Researcher: How does a nanobody grip a surface where aromatic rings and prolines lie among charged side chains and exposed backbone? It has to cover the oily parts without stranding the polar ones away from water. The target is a DNA-binding protein from Pseudomonadota, possibly one domain of it.

Target sequence: MNKAILINTEMIERDLFERHGPMISDDALRIALGYRSMDAFRQALTRKTVPIPIFSVENRRGKYALVKDLAFWLAKQRNESIQ

Starting nanobody: QGQLVESGGGLVQPGGSLRLSCADAGDLFKRSFLAWYRQAPGKERELVARIFLSGTTEYADFVKGRFTISRDNAKSTLYLQMNSLKPEDTAMYYCARIYTRIGGEPEEYWGQGTRVTVSA

Here is the predicted structure of the unmutated complex.
Amino acid sequence: MNKAILINTEMIERDLFERHGPMISDDALRIALGYRSMDAFRQALTRKTVPIPIFSVENRRGKYALVKDLAFWLAKQRNESIQ
Amino acid sequence: QGQLVESGGGLVQPGGSLRLSCADAGDLFKRSFLAWYRQAPGKERELVARIFLSGTTEYADFVKGRFTISRDNAKSTLYLQMNSLKPEDTAMYYCARIYTRIGGEPEEYWGQGTRVTVSA
């Protein structure tokens, strides 16, 4: 597919993985997605407008995303900033 | 404009199939996650299926493997293949394009809908 997006995704994923491991949650996830507050993030979850898959982990509080999914989305946003 | 045009609805017998299409004339299609919603008379609009930029899909529980959402970025078209249709699937079906920028409000665009009627 688009090789530039794949390379950017791998670089972003590596950096995020070093900081957060394979998953990112709650306030760190909110910040990475650019929501101004946890209330804004929760509203987006309720309205189903969060742009990447979000899941819960059994017997754990909070909302999670795979760093891989977040990295892919961030790579796409970077390419879109030119427009 | 960012106008979405649904098609492919109609009258079908229980157990039948329909393929809904949603054409997008705008240039945000490739940058957006996409969804199908439905609304039956007197009921609230509900999510049927959605597909993210990554290609990951999510389905409402009532779908139970009967529907498949897909997107064709080259044609700027979203699809919903509906199999094993039941009378309770009767509704107006809407496509939605949701574009979310970092730090911005989501930009939601909706089609006018296509009617699906499932009756004996």
């Amino acid at each position: 597919m688009n090789k530039a997006i794949l390379i950017n995704t791998e670089m972003i994923e590596r950096d995020l993985f070093e900081r957060h491991g394979p998953m990112i949650s709650d306030d760190a996830l909110r910040i990475a997605l650019g929501y101004r507050s946890m209330d804004a993030f929760r509203q987006a979850l309720t309205r189903k407008t969060v742009p990447i898959p979000i899941f819960s982990v059994e017997n754990r509080r909070g909302k999670y995303a795979l760093v891989k999914d977040l990295a892919f989305w961030l790579a796409k946003q970077r390419n879109e900033s030119i427009q | 404009q960012g106008q979405l045009v649904e098609s492919g609805g109609g009258l079908v017998q229980p157990g039948g199939s329909l393929r809904l299409s949603c054409a997008d004339a705008g240039d945000l299609f490739k940058r957006s996650f996409l969804a199908w919603y439905r609304q039956a008379p007197g009921k609230e609009r509900e999510l049927v299926a959605r597909i993210f930029l990554s290609g990951t899909t999510e389905y409402a529980d009532f779908v139970k493997g009967r529907f498949t959402i897909s997107r064709d970025n080259a044609k700027s078209t979203l699809y919903l293949q509906m199999n094993s249709l039941k009378p309770e699937d009767t509704a107006m079906y809407y496509c939605a394009r949701i574009y979310t920028r970092i730090g911005g409000e989501p930009e939601e665009y909706w089609g006018q809908g296509t009617r699906v009627t499932v009756s004996a």

Modeller: The structures and the changes in binding are all computed, with nothing measured. Numbering runs sequentially along each chain and follows no antibody scheme. Every substitution is in the binder, and each design is built on and compared with the incumbent, the best so far.

Researcher: What comes of glutamate in place of Ser54 in CDR2, with glutamine in place of Arg101 in CDR3?

Modeller: Computed binding goes down. Ser54 rests against the target's Phe72, while Arg101 only grazes its Gln77. A carboxylate may be unwelcome beside that ring and the target's acidic Asp69, but the new complex cannot be modelled reliably, and either substitution could be responsible.

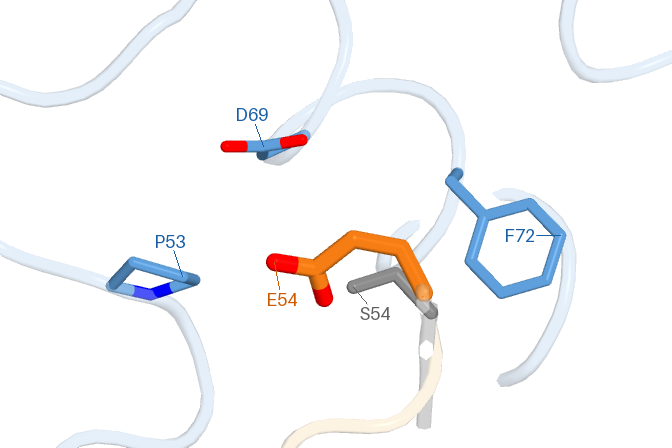
Glutamate in place of Ser54, with the old side chain gray, the new one orange, and target residues Pro53, Asp69 and Phe72 blue. In every panel, a dashed line is a polar contact in that particular model; the text goes by what most predictions agree on, which may be fewer bonds.

Researcher: And histidine in place of Arg31 in CDR1, with valine in place of Phe52 in CDR2?

Modeller: Predicted affinity is lower. Arg31 lies against the target's Glu80 and hydrogen-bonds to its Gln83, and Phe52 covers the target loop from Pro51 to Pro53. The new arrangement is uncertain, but valine is probably too small to span that stretch, and histidine lacks arginine's reach.

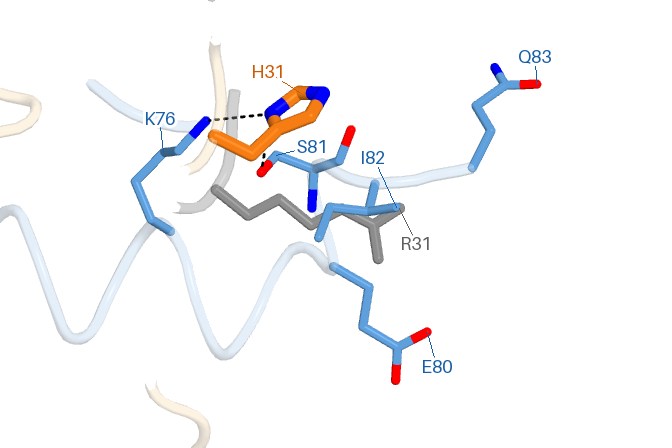
Histidine in place of Arg31, with target residues Lys76, Glu80 and Gln83.

Researcher: Within CDR3, what about asparagine in place of Tyr99 and leucine in place of Thr100?

Modeller: The pair is predicted to weaken binding. Tyr99 hydrogen-bonds to the target's Glu80, while Thr100 touches its Pro51 and hydrogen-bonds to the backbone of its Thr49. No dependable structure emerges, though leucine has no hydroxyl to offer and asparagine may fall short of the glutamate.

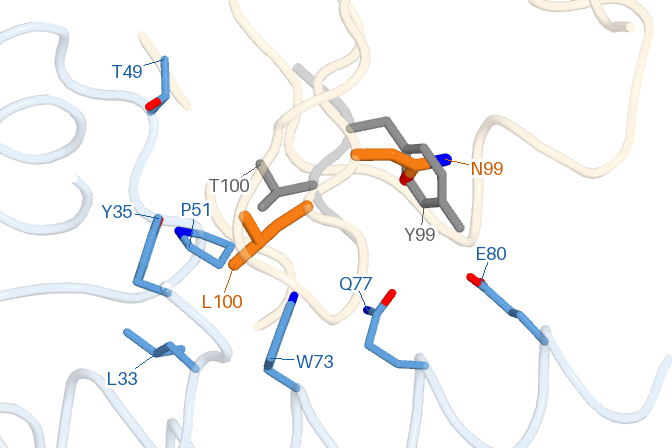
Leucine in place of Thr100 and asparagine in place of Tyr99, with target residues Thr49, Pro51 and Glu80.

Researcher: Glycine in place of Arg50 in CDR2, and serine in place of Glu108 in CDR3?

Modeller: Computed binding drops sharply. Arg50 hydrogen-bonds to the backbone of target Lys48, and Glu108 forms a salt bridge with target Arg47. Such short replacements presumably lose both links, although the binder's placement is unresolved.

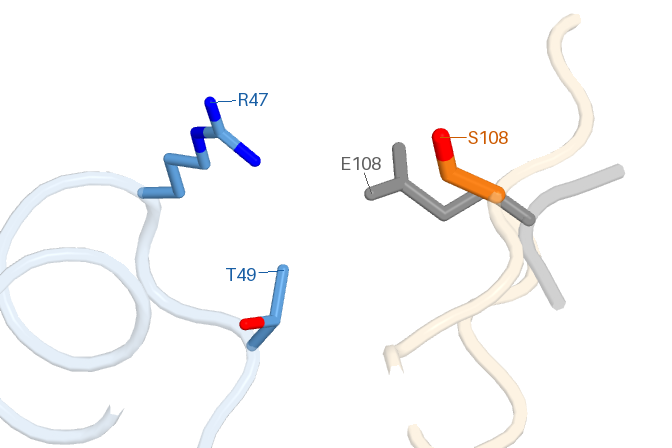
Serine in place of Glu108, with target residues Arg47 and Thr49.

Researcher: How about tyrosine in place of Arg31, with isoleucine in place of Leu53 in CDR2?

Modeller: Predicted affinity is essentially unchanged, so the starting design remains the incumbent. Tyr31 keeps arginine's partners and adds the target's Lys76 and Asn79. Ile53 meets the target's Phe72 and Lys76, as leucine does, plus its Trp73. Binder Lys30 also gains a backbone hydrogen bond to that lysine. More contacts need not mean stronger computed binding.

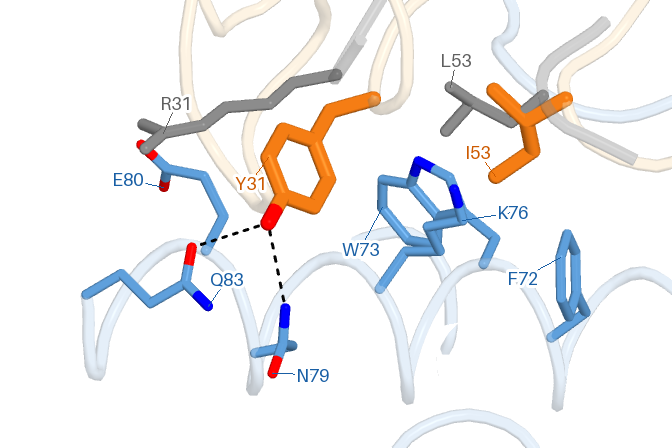
Tyrosine in place of Arg31 and isoleucine in place of Leu53, with target residues Phe72, Trp73, Lys76 and Asn79.

Researcher: What follows from asparagine in place of Thr56 in CDR2 and glutamate in place of Thr100?

Modeller: Binding is predicted to weaken greatly. Thr56 sits against the target's Pro53, and Thr100 bonds to target backbone. Burying a charge where that hydroxyl fits could be costly, but there is no trustworthy geometry to confirm it.

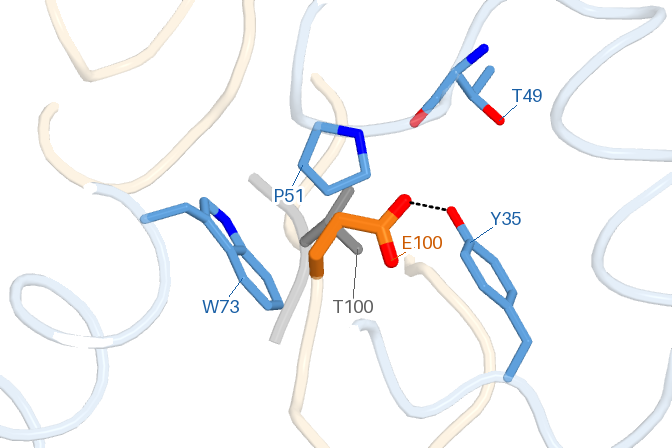
Glutamate in place of Thr100, with target residues Tyr35, Thr49, Pro51 and Trp73.

Researcher: And leucine in place of Phe29 in CDR1, with leucine in place of Ser54?

Modeller: Computed binding goes up, and this becomes the incumbent. Phe29 has no consistent partner, whereas Leu29 reaches the target's Ile5. Leu54 meets target Phe72 as serine does, and a hydrocarbon plausibly suits that ring better than serine or glutamate, though neither leucine is tested alone. Elsewhere, binder Arg31 and Thr100 gain backbone hydrogen bonds to target Lys76 and Trp73 respectively, and binder Ser32 settles against target Pro51. The binder's Arg31 and Phe33 lose some packing.

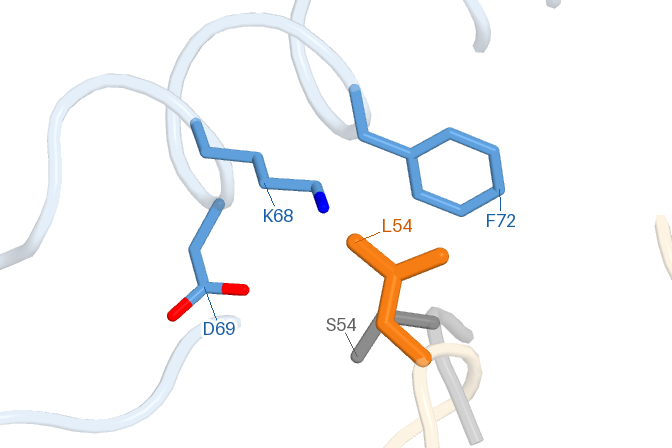
Leucine in place of Ser54, with target residues Lys68, Asp69 and Phe72.

Researcher: What about aspartate in place of Ser32 in CDR1 and arginine in place of Tyr99?

Modeller: These are predicted to strengthen binding, and both are carried forward. Asp32 stays against the target's Pro51 and adds a salt bridge to its Lys76. Arg99 turns tyrosine's hydrogen bond with target Glu80 into a salt bridge. Matching both charges on this helix apparently outweighs losing binder Phe33's contact with target Thr49 and binder Gly103's backbone bond to target Leu33.

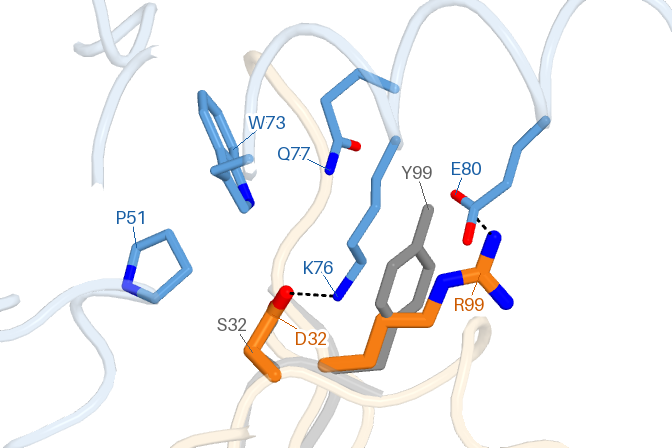
Aspartate in place of Ser32 and arginine in place of Tyr99, with target residues Pro51, Lys76 and Glu80.

Researcher: On this incumbent, what comes of tyrosine in place of Arg31 and isoleucine in place of Leu53?

Modeller: Predicted affinity is higher, making this the new incumbent. Tyr31 retains the backbone hydrogen bond to target Lys76, while Ile53 leaves that lysine and keeps target Phe72. Those contacts hardly explain the gain, but binder Arg101 now forms a salt bridge with target Glu80, which may contribute. A pair that is neutral in one background can help in another.

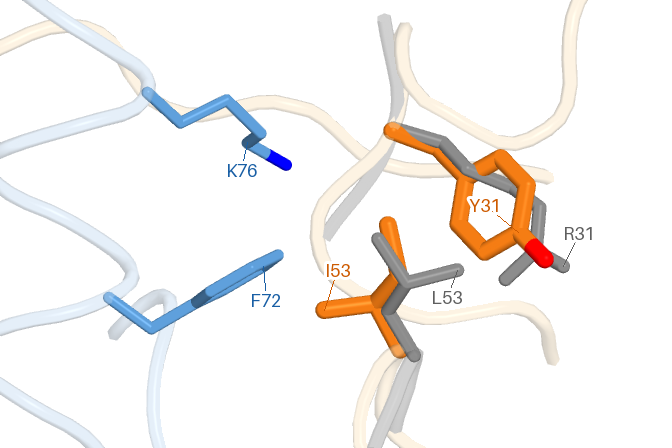
Isoleucine in place of Leu53 and tyrosine in place of Arg31, with target residues Phe72 and Lys76.

Researcher: Tyrosine in place of Glu58 in CDR2, with alanine in place of Thr100?

Modeller: Computed binding falls a long way. Glu58 only brushes the target, and tyrosine finds no lasting partner. Ala100 still touches target Pro51 but loses the hydrogen bonds to target Thr49 and Trp73, and binder Arg101 loses its salt bridge. These losses seem the likelier cause, despite a new bond from binder Asp32 to target Trp73.

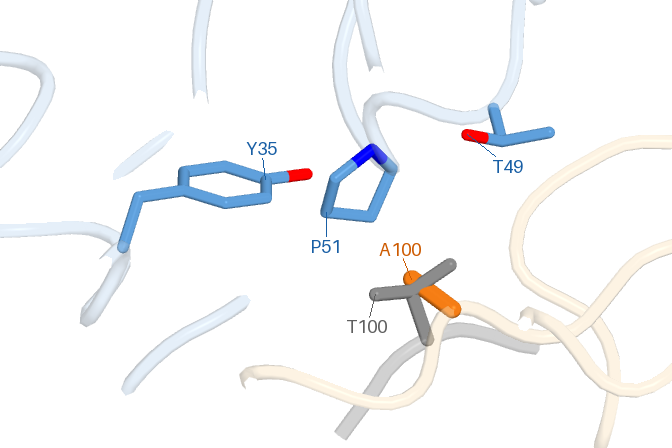
Alanine in place of Thr100, with target residues Tyr35, Thr49 and Pro51.

Researcher: How does tyrosine in place of Phe33 in CDR1 fare, with lysine in place of Arg50?

Modeller: Predicted affinity is much lower. Either ring only skims the target loop, and Lys50 preserves the bond to the backbone of target Lys48. However, the binder's framework Leu47 loses contact with Lys48 and its Arg101 bridge disappears, while its Asp32 gains a bond to target Trp73. These conservative substitutions may shift the fit, but their own contacts do not explain so large a loss.

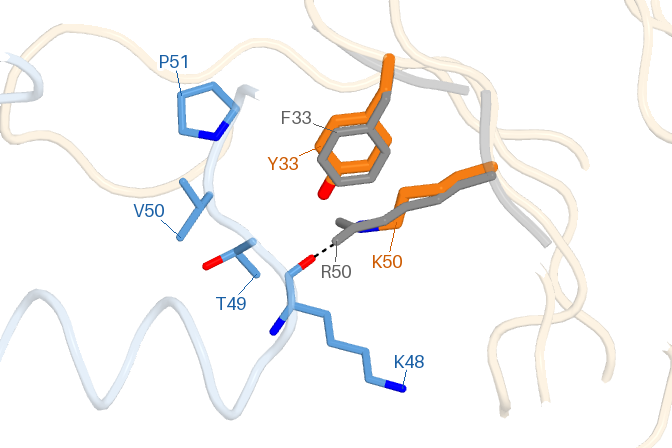
Tyrosine in place of Phe33 and lysine in place of Arg50, with target residues Lys48 through Pro51.

Researcher: And tryptophan in place of Leu29, with methionine in place of Asp32?

Modeller: That is predicted to weaken binding substantially. Leu29 by now scarcely reaches the target. Trp29 gains a backbone hydrogen bond to target Lys76 as binder Tyr31 loses its own. Met32 nestles among the target's Pro51, Phe72, Trp73 and Lys76 but cannot form aspartate's salt bridge, suggesting that extra packing is a poor exchange for the charge.

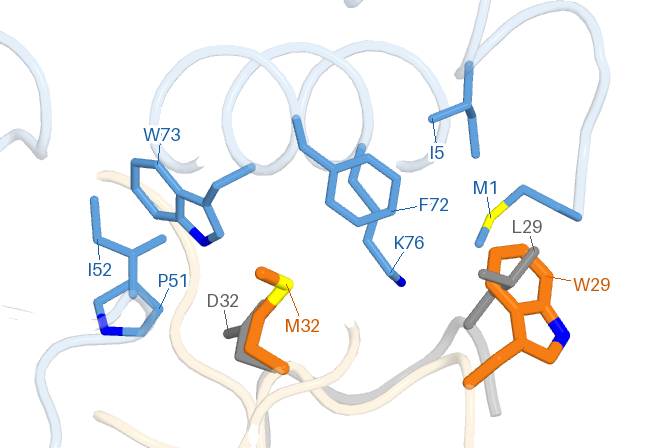
Methionine in place of Asp32 and tryptophan in place of Leu29, with target residues Ile5, Pro51, Phe72, Trp73 and Lys76.

Researcher: What about serine in place of both Asp32 and Thr56?

Modeller: Computed binding goes down. Ser32 keeps target Pro51 but gives up the bridge to target Lys76, and Ser56, lacking threonine's methyl group, has little hold on target Pro53. Backbone hydrogen bonds rearrange and binder Arg101 loses its bridge too, so the cost may be shared.

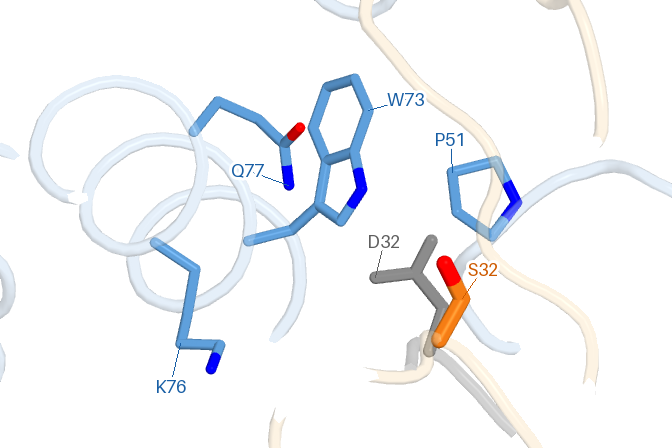
Serine in place of Asp32, with target residues Pro51, Trp73 and Lys76.

Researcher: Isoleucine in place of Asp32, and asparagine in place of Arg99?

Modeller: Predicted affinity is far lower. Ile32 lies against the target's Pro51 and Trp73, and Asn99 hardly reaches its Glu80. Both positions lose their salt bridges, which probably explains the decline.

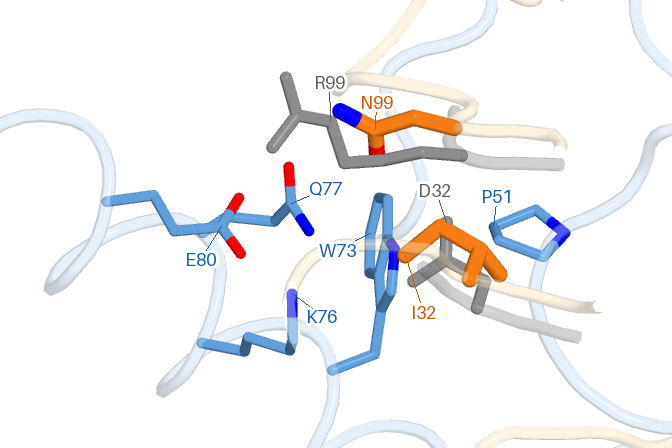
Isoleucine in place of Asp32 and asparagine in place of Arg99, with target residues Pro51, Trp73, Lys76 and Glu80.

Researcher: What if isoleucine in place of Asp32 comes with aspartate in place of Leu29?

Modeller: Computed binding goes down steeply. Leu29 has only faint contacts with the target's Ile5 and Glu80 to lose, but isoleucine removes the charge paired with its Lys76. An acid at binder position 29 does not appear to compensate, though the complex is too uncertain to assign new contacts.

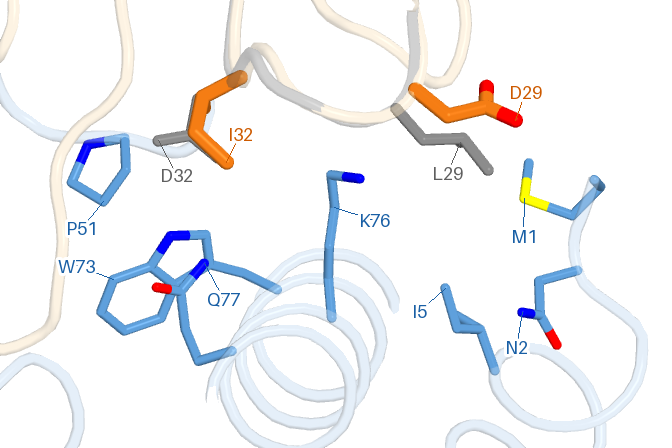
Isoleucine in place of Asp32 and aspartate in place of Leu29, with target residues Ile5, Pro51 and Lys76.

Researcher: And tryptophan in place of Asp32, with phenylalanine in place of Thr100?

Modeller: Binding is predicted to be much weaker. Both original residues make polar links while touching the target's Pro51. Bulky rings would sacrifice the carboxylate and hydroxyl and might crowd that proline, an inference with no reliable structure behind it.

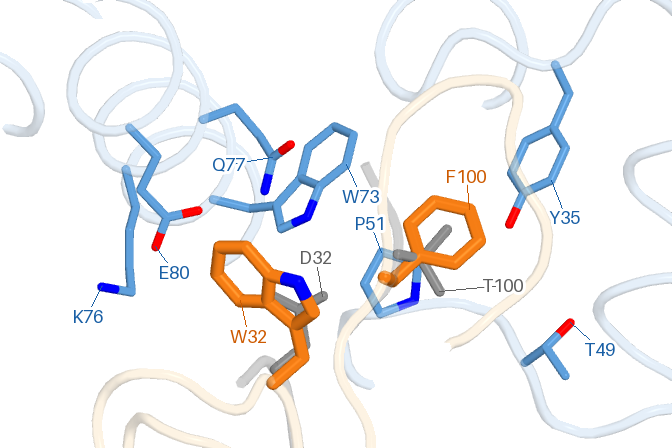
Phenylalanine in place of Thr100 and tryptophan in place of Asp32, with target residues Thr49, Pro51, Trp73 and Lys76.

Researcher: Which design is best overall?

Modeller: The one carrying Leu29, Tyr31, Asp32, Ile53, Leu54 and Arg99. Its predicted affinity is far higher than the starting nanobody's, and its interface is modelled with confidence.

Its sequence is: QGQLVESGGGLVQPGGSLRLSCADAGDLLKYDFLAWYRQAPGKERELVARIFILGTTEYADFVKGRFTISRDNAKSTLYLQMNSLKPEDTAMYYCARIRTRIGGEPEEYWGQGTRVTVSA

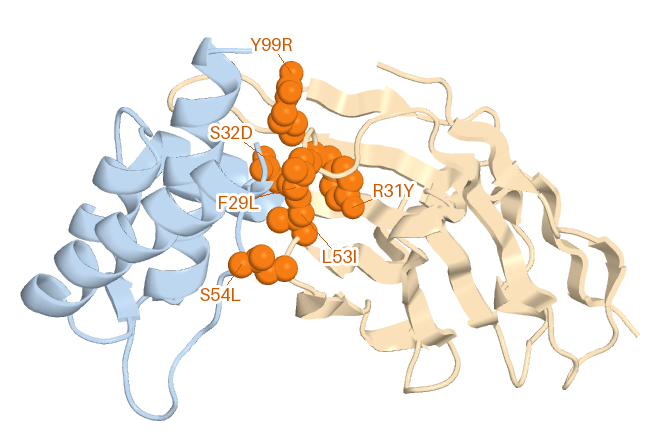
The whole final complex, with the target pale blue, the binder pale orange, and side chains that differ from the start as orange spheres.

Researcher: So what does this target want from a binder?

Modeller: The predictions favor complementary charges along the target helix: aspartate at binder position 32 for Lys76, and arginines at 99 and 101 for Glu80. They favor nonpolar cover nearby, with binder Ile53 and Leu54 on target Phe72, binder Phe52 and Thr56 along the target's Pro51 to Pro53 stretch, and the unvaried binder Ile102 on target Trp73. For the target's backbone at Lys48 and Thr49, they favor hydrogen bonds from binder Arg50 and Thr100, with its Leu47 and Pro106 alongside.

They argue against trading the binder's Asp32 for a neutral or bulky residue, replacing its Thr100, shortening its Arg50 or Phe52, or putting an acid at position 54. Because the substitutions come in pairs, each single preference is an inference, best supported at positions 32 and 100, where several different replacements all accompany lower predicted affinity.